# Nanobody mutants against a Diprotodontia galectin

A loop tryptophan is the landmark of this site on a galectin from Diprotodontia, one of a family of sugar-binding proteins. The site also includes several arginines, some acidic residues and a loop carrying a tyrosine and an isoleucine.

Target: MNQEVHLEGLSLQPGARIKVKGFIQAAAKLFRINLGKDEQNIGLHFNPRFNYIGDHNVIVCNSRKGDRWGAEQRETNFPFEDMRTVEVNFIFEGKQFRVKLPNGHEFTFPNRLEMEEINFLSVYGDFYVRRVDFE

Starting nanobody: EVQLVESGGGLVQPGRSLTLSCAASGFSVEDYDNGWYRQAPGKQRELVAAIKDVYTYYADSVKGRFTISRDNAKNSIYLQMNSLRPEDTALYYCAAIDELPNRDRTYWGQGTQVTVSS

Predicted complex (target, then binder):
């Protein structure tokens, strides 16, 4: 597991769009994009898994409050390959997050923490971040 | 301190069954992904079975014969191994994966030997 990106002090309001562009490394196992209040309070944990503890080509989404994970939401539409540059789009809609995948497929994830804004973004795993845009 | 202690290994004849147990301390098994791995002599350690929230995984070589489970009240993880074959002979390890948003940490037991032989 490689590069970690860590952005604090964000104040993204409902309606905010977040675009994360990066390169998926060779023989990638997973990568994670986290949107939250801080490192301990994650409203959306977005975790594509190529090969990780028996998971194969599945996107696992969850929330974390303090030291406890919520229930997993699993998405089987998996448009990621290693050695590719990809872009993932997130829309913070207030009551939920909307995820737009590189192939045009979308899904939503509920704002379980009832966050009023996004203050924190991090990226972890086999993913080299090239650009993060906020709109 | 986090510890995993395996038990239940032994020498058994082909076709018989064994149950492996893994007692955890210093953490709650329900908060982690849990797995059983095995390593035969001269081979790499391989994932045999995993349990993650409500999802289970089994390697192709053990599907239909092995069942992973956990008992949150006893803070323990189990591997029921039925219809054992000589190729199941290995040192079996319990693992707990502490998944964090920006890193993982894997805890391992010391292993319990399973030998399947006539």
């Amino acid at each position: 597991m490689n590069q970690e990106v860590h952005l604090e002090g964000l104040s993204l309001q409902p309606g905010a769009r977040i675009k994360v562009k990066g390169f998926i490394q060779a023989a990638a196992k997973l990568f994670r994009i986290n949107l939250g209040k801080d490192e301990q309070n994650i409203g959306l944990h977005f975790n594509p898994r190529f090969n990780y503890i028996g998971d194969h080509n599945v996107i696992v989404c969850n929330s974390r409050k303090g030291d406890r994970w919520g229930a997993e939401q699993r998405e089987t539409n998996f448009p990621f390959e290693d050695m590719r540059t990809v872009e993932v789009n997130f829309i913070f809609e207030g009551k939920q997050f909307r995820v737009k995948l590189p192939n045009g497929h979308e899904f939503t994830f509920p704002n379980r923490l009832e966050m009023e804004e996004i203050n924190f973004l991090s990226v972890y795993g086999d993913f080299y971040v090239r650009r993060v845009d906020f709109e | 301190e986090v510890q995993l202690v395996e038990s239940g290994g032994g020498l058994v004849q082909p076709g018989r069954s064994l149950t492996l147990s893994c007692a955890a301390s210093g953490f709650s098994v329900e908060d982690y992904d849990n797995g059983w791995y095995r390593q035969a002599p001269g081979k790499q350690r391989e994932l045999v079975a995993a349990i993650k929230d409500v999802y289970t995984y089994y390697a192709d070589s053990v599907k239909g014969r092995f069942t992973i489970s956990r008992d949150n009240a006893k803070n323990s993880i189990y591997l029921q191994m039925n219809s054992l074959r000589p190729e199941d002979t290995a040192l079996y390890y319990c693992a707990a994966i502490d998944e964090l948003p920006n890193r993982d940490r894997t805890y391992w037991g010391q292993g319990t030997q399973v030998t399947v032989s006539s």

All structures and mutation effects here come from computation, not from experiment. Numbering runs sequentially along each chain rather than by an antibody scheme, and residues are the binder's unless marked as the target's. Each mutant is built on and compared with the current lead, initially the starting nanobody.

## A to F at position 50, K to W at 52, I to V at 97

For this mutant, predicted affinity declines sharply. In the current lead, CDR2's K52 forms a salt bridge with target D55 and a hydrogen bond to the backbone of target I53, a residue that A50 grazes and CDR3's I97 rests against. The mutant cannot be placed reliably, so lost polar contacts and crowding by two new rings are only possible causes.

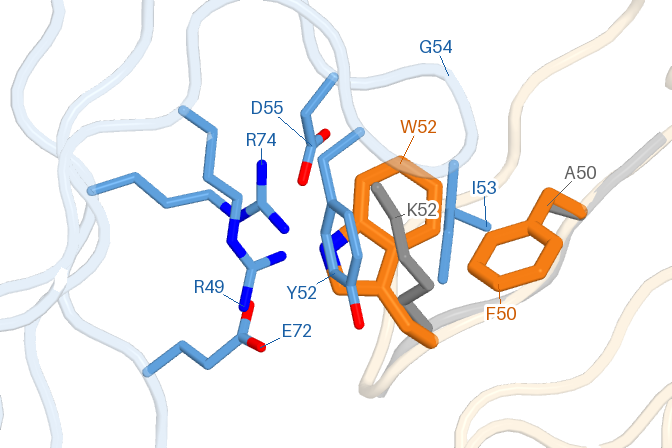
K to W at position 52 and A to F at 50, laid onto the earlier pose near target I53 and D55, with old side chains gray, new ones orange and target residues blue. These views use one predicted model apiece and draw its polar contacts as dashes; the text goes by what most predictions agree on, which may be fewer bonds.

## D to Y at position 53, N to F at 102, R to Q at 103

These mutations produce weaker predicted binding. In CDR2, Y53 removes a negative charge beside target E72 but only brushes target A71. In CDR3, F102 is as peripheral as N102, while Q103 gives up the arginine's packing against target Y124. That loss may matter, though it is not isolated.

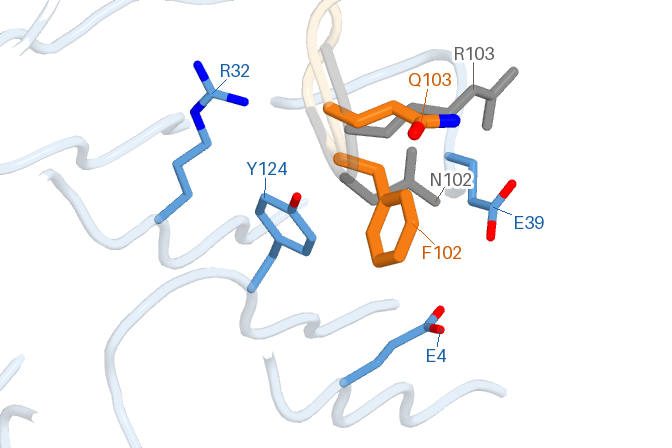
N to F at position 102 and R to Q at 103, near target E4, R32, E39 and Y124.

## D to H at position 33, E to P at 99, L to R at 100

Modelling places this mutant far below the current lead. CDR1's D33 has little contact to lose, but in CDR3, E99 pairs with target R32 and R49, and its backbone hydrogen-bonds to target W69. Proline removes the charge and restricts the backbone, and R100 adds positive charge near target R32. Either could hurt, but no dependable pose emerges.

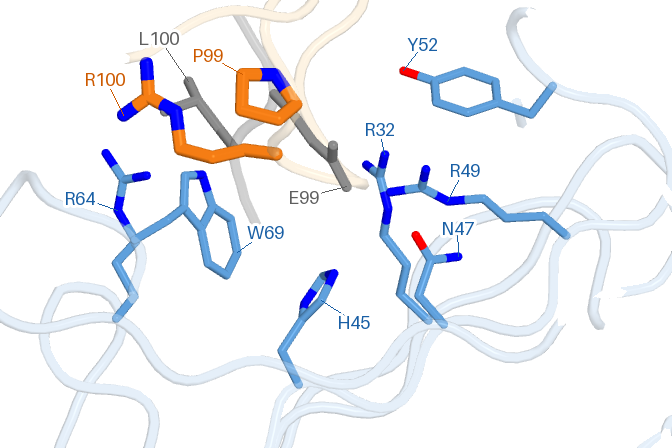
E to P at position 99 and L to R at 100, laid onto the earlier pose near target R32, R49 and W69.

## E to D at position 99, L to Y at 100

For this double mutant, computed affinity drops steeply. Aspartate keeps the charge of E99 but may be too short to reach target R32 and R49. Tyrosine adds bulk where L100 uses its backbone to bond with target R32. The mutant's placement is too uncertain to confirm either explanation.

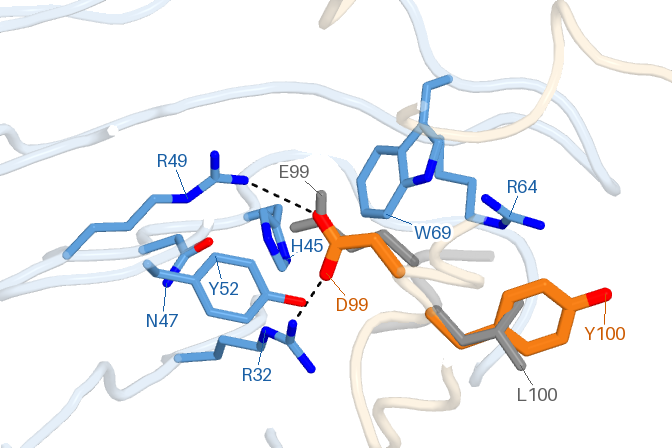
E to D at position 99 and L to Y at 100, near target R32, R49, R64 and W69.

## Y to N at position 57, D to W at 104

This pair leaves predicted binding about unaltered and is not carried forward. In CDR2, N57 still lies against target G54 and adds a hydrogen bond to its backbone. In CDR3, W104 trades a salt bridge with target R32 and a hydrogen bond to target Y52 for packing against target L30 and Y52. Gains and losses appear to cancel.

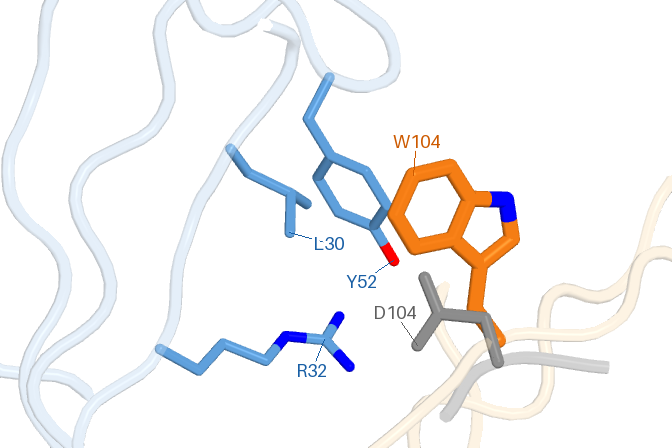
D to W at position 104, near target L30, R32 and Y52.

## Y to A at position 55, P to V at 101

The prediction puts this mutant well below the current lead. CDR2's Y55 normally leans on target R74, while CDR3's P101 nestles against target I42, R64 and W69. Alanine strips away a ring, and valine may loosen a loop that proline stiffens, but there is no trustworthy pose to inspect.

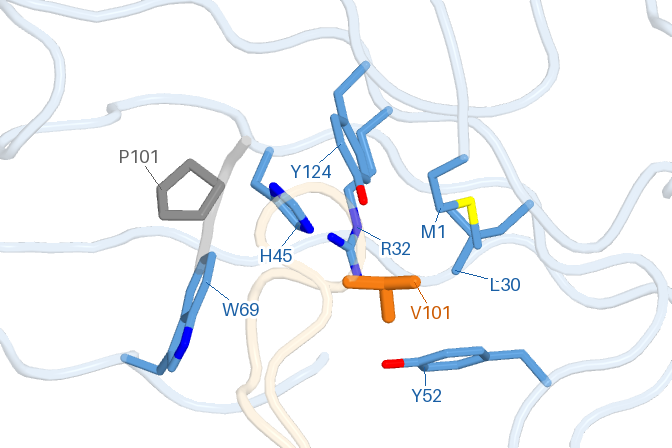
P to V at position 101, laid onto the earlier pose, with target R32, H45, W69 and Y124.

## D to N at position 53, E to Q at 99

For this mutant, predicted affinity improves greatly, making it the current lead. Both mutations turn an acid into an amide of similar size. N53 sheds the like charge beside target E72, packs against it, and hydrogen-bonds to the backbone of target G70 and E72. Q99 loses its salt bridges but stays against target R32 and hydrogen-bonds to target R49 and Y52.

Elsewhere, E30 gains a salt bridge with target R68, and D33 engages target Y52 and I53. Amides can donate hydrogen bonds as well as accept them, which may explain the gain, though neither mutation can be credited alone.

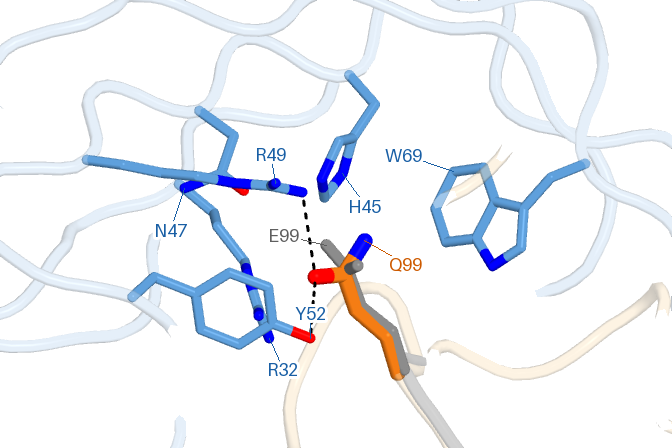
E to Q at position 99, near target R32, R49, Y52 and W69.

## E to R at position 30

This charge reversal produces tighter predicted binding and joins the current lead. CDR1's R30 replaces the salt bridge to target R68 with packing between like charges, which hardly explains an improvement. The benefit may be indirect: CDR3's D98 gains a salt bridge with target R64 and a hydrogen bond to target W69, although Q99 and P101 lose some hydrogen bonds.

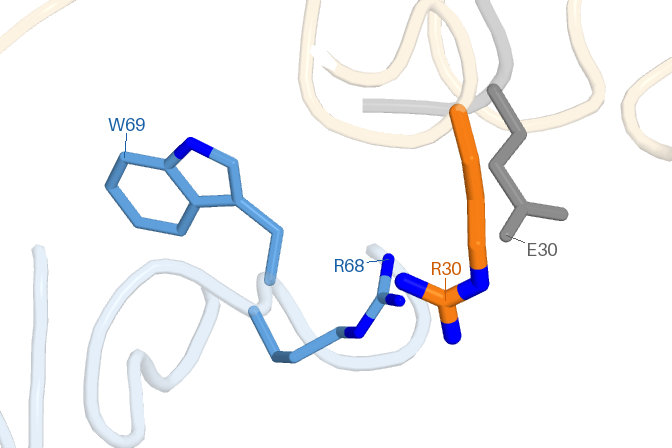
E to R at position 30, near target R68 and W69.

## N to Y at position 53

Modelling ranks the Y53 mutant below the current lead. The ring lies against target A71 and E72 but loses asparagine's hydrogen bonds to the backbone of target G70 and E72. D98 also parts from target R64 and W69. The added packing seems too little to compensate.

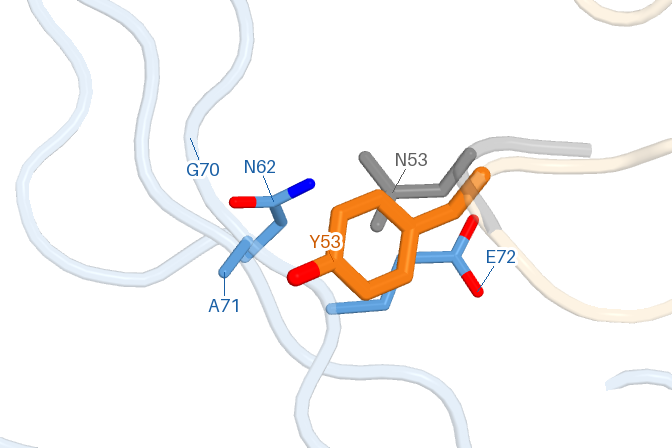
N to Y at position 53, near target G70, A71 and E72.

## N to W at position 53

For the W53 mutant, expected affinity declines. Like tyrosine, tryptophan covers target A71 and E72 while the backbone hydrogen bonds and the D98 contacts disappear. Together, the two mutants suggest that this stretch of target backbone prefers a small polar partner.

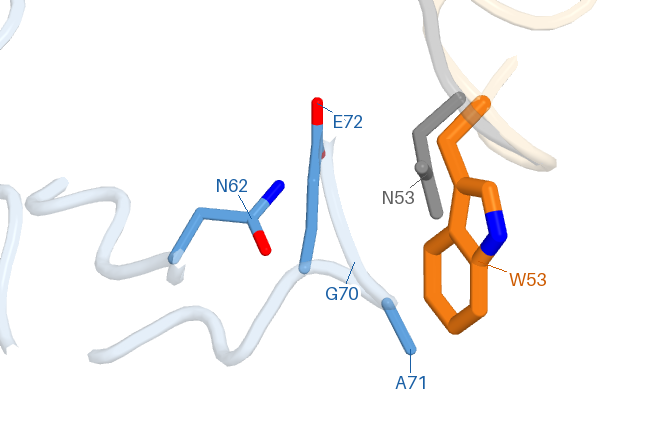
N to W at position 53, near target G70, A71 and E72.

## Y to R at position 57, I to P at 97, R to G at 103

These mutations produce much weaker predicted binding. In the current lead, Y57 and I97 pack along the target loop from Y52 to G54, and the backbone of R103 bonds to target R32. Proline and glycine could reshape CDR3, but with no reliable pose the cause stays open.

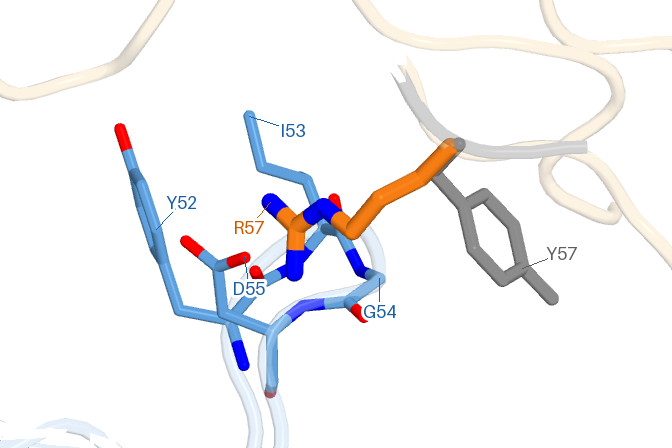
Y to R at position 57, laid onto the earlier pose near target Y52, I53, G54 and D55.

## D to Y at position 31, Y to W at 57, P to G at 101

Computation places this mutant far beneath the current lead. CDR1's Y31 loses the salt bridge to target R68 while packing against target D67 and R68, and W57 spreads from target G54 onto target I53. G101 gives up proline's packing against target E39, I42 and F120. The pose shifts, perhaps because glycine makes CDR3 more flexible.

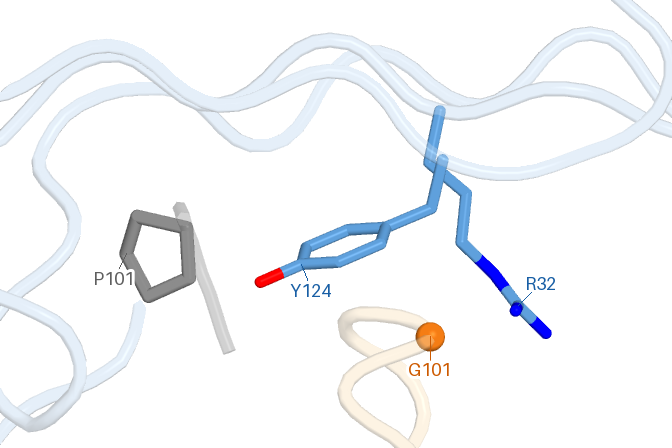
P to G at position 101, with the old binder laid onto the new pose near target R32 and Y124.

## S to N at position 28

For the N28 mutant, modelled affinity declines. Both side chains at this CDR1 position merely skim target R68, so local contacts do not explain the result. Farther away, D98 loses its bonds to target R64 and W69, which may contribute.

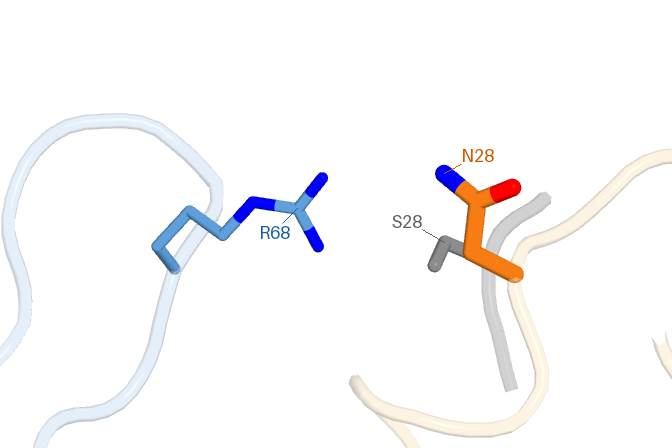
S to N at position 28, near target R68.

## Y to W at position 55, N to A at 102

This pair yields weaker predicted binding. W55 keeps tyrosine's contact with target R74 but not with target E72, and A102 cannot make asparagine's hydrogen bond to target E39. D98 again disengages from target R64 and W69. Any of these losses could be responsible.

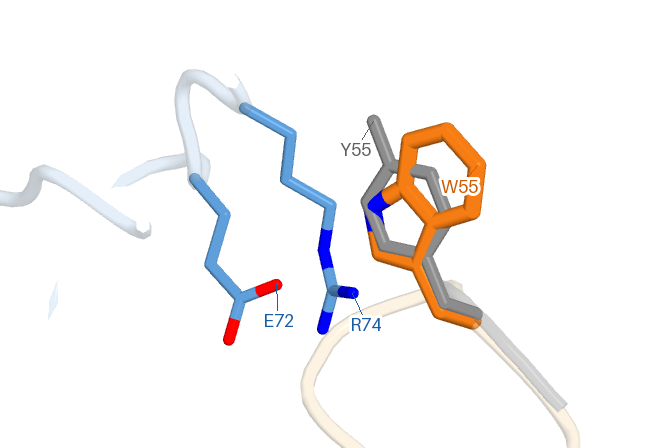
Y to W at position 55, near target E72 and R74.

## D to W at position 31, N to F at 34, N to D at 53

Modelling places this mutant above the current lead, and all three mutations are carried forward. W31 gives up the salt bridge to target R68 but packs against both target R68 and W69, hydrogen-bonding to the latter's backbone. An indole suits such neighbours, offering a broad face and a hydrogen-bond donor.

F34, also in CDR1, scarcely reaches target I53. D53 restores the like charge beside target E72 yet keeps a hydrogen bond to its backbone, and R30 leaves target R68. W31 has the clearest new contacts, but its contribution is not isolated.

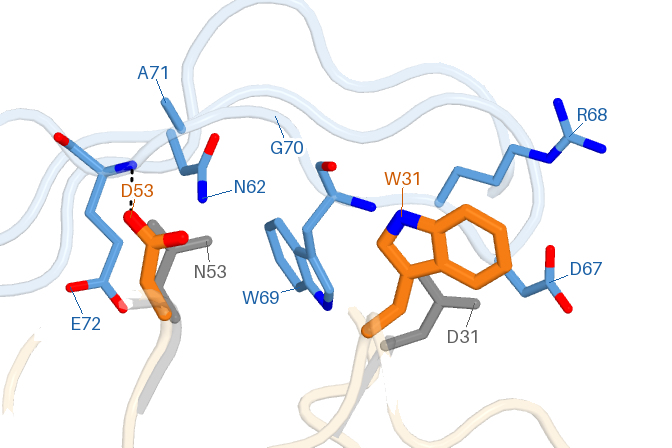
N to D at position 53 and D to W at 31, near target R68, W69 and E72.

## K to S at position 52, L to W at 100, D to Q at 104

These mutations produce far weaker predicted binding. S52 retains none of lysine's contacts with target Y52, I53 and D55, and Q104 loses the salt bridge to target R32. The binder adopts a different pose, with Q104 at target E4 and H6 and W100 just reaching target E4. Removing both charged anchors may release it from the site.

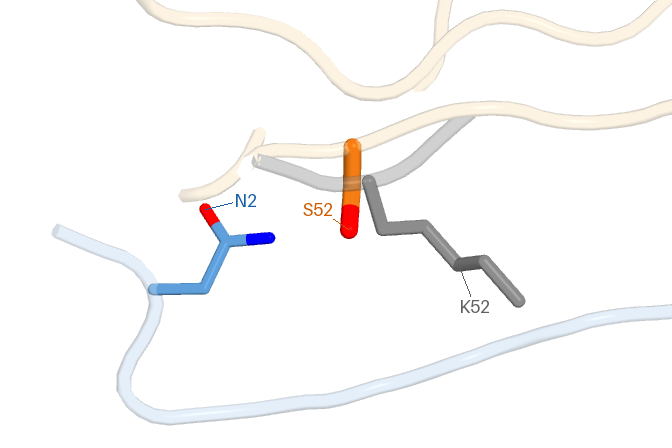
K to S at position 52, with the old binder laid onto the new pose near target N2.

## The overall lead

The best design is predicted to bind far better than the start, with a confidently modelled interface. It carries E to R at position 30, D to W at 31, N to F at 34 and E to Q at 99.

Final nanobody: EVQLVESGGGLVQPGRSLTLSCAASGFSVRWYDFGWYRQAPGKQRELVAAIKDVYTYYADSVKGRFTISRDNAKNSIYLQMNSLRPEDTALYYCAAIDQLPNRDRTYWGQGTQVTVSS

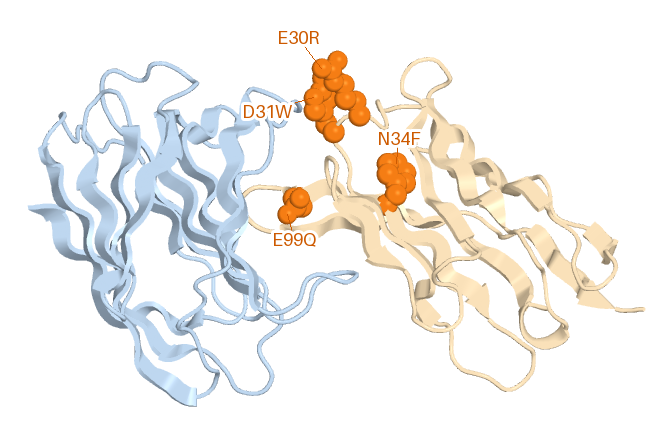
The final complex, with the target pale blue, the binder pale orange and side chains that differ from the start as orange spheres.

## What this target wants from a binder

In CDR3, the predictions favor a neutral amide, Q99, against target R32, R49 and W69, with the acids D98 and D104 pairing with target R64 and R32, respectively. Several poorer mutants lose the D98 bridge, whereas tryptophan at 104 is tolerated alongside N57.

At the target loop from Y52 to D55, they favor the long, positive K52, with nonpolar support from L47, A50 and I97. They also favor W31 against target R68 and W69, Y55 against target E72 and R74, and a small polar N or D at 53. Arginine ranks above glutamate at 30, perhaps indirectly.

The predictions disfavor large aromatics at 53 and asparagine at 28. Every mutant replacing K52, I97, L100 or P101 ranks far lower, so these are best kept, although each is changed only alongside other positions.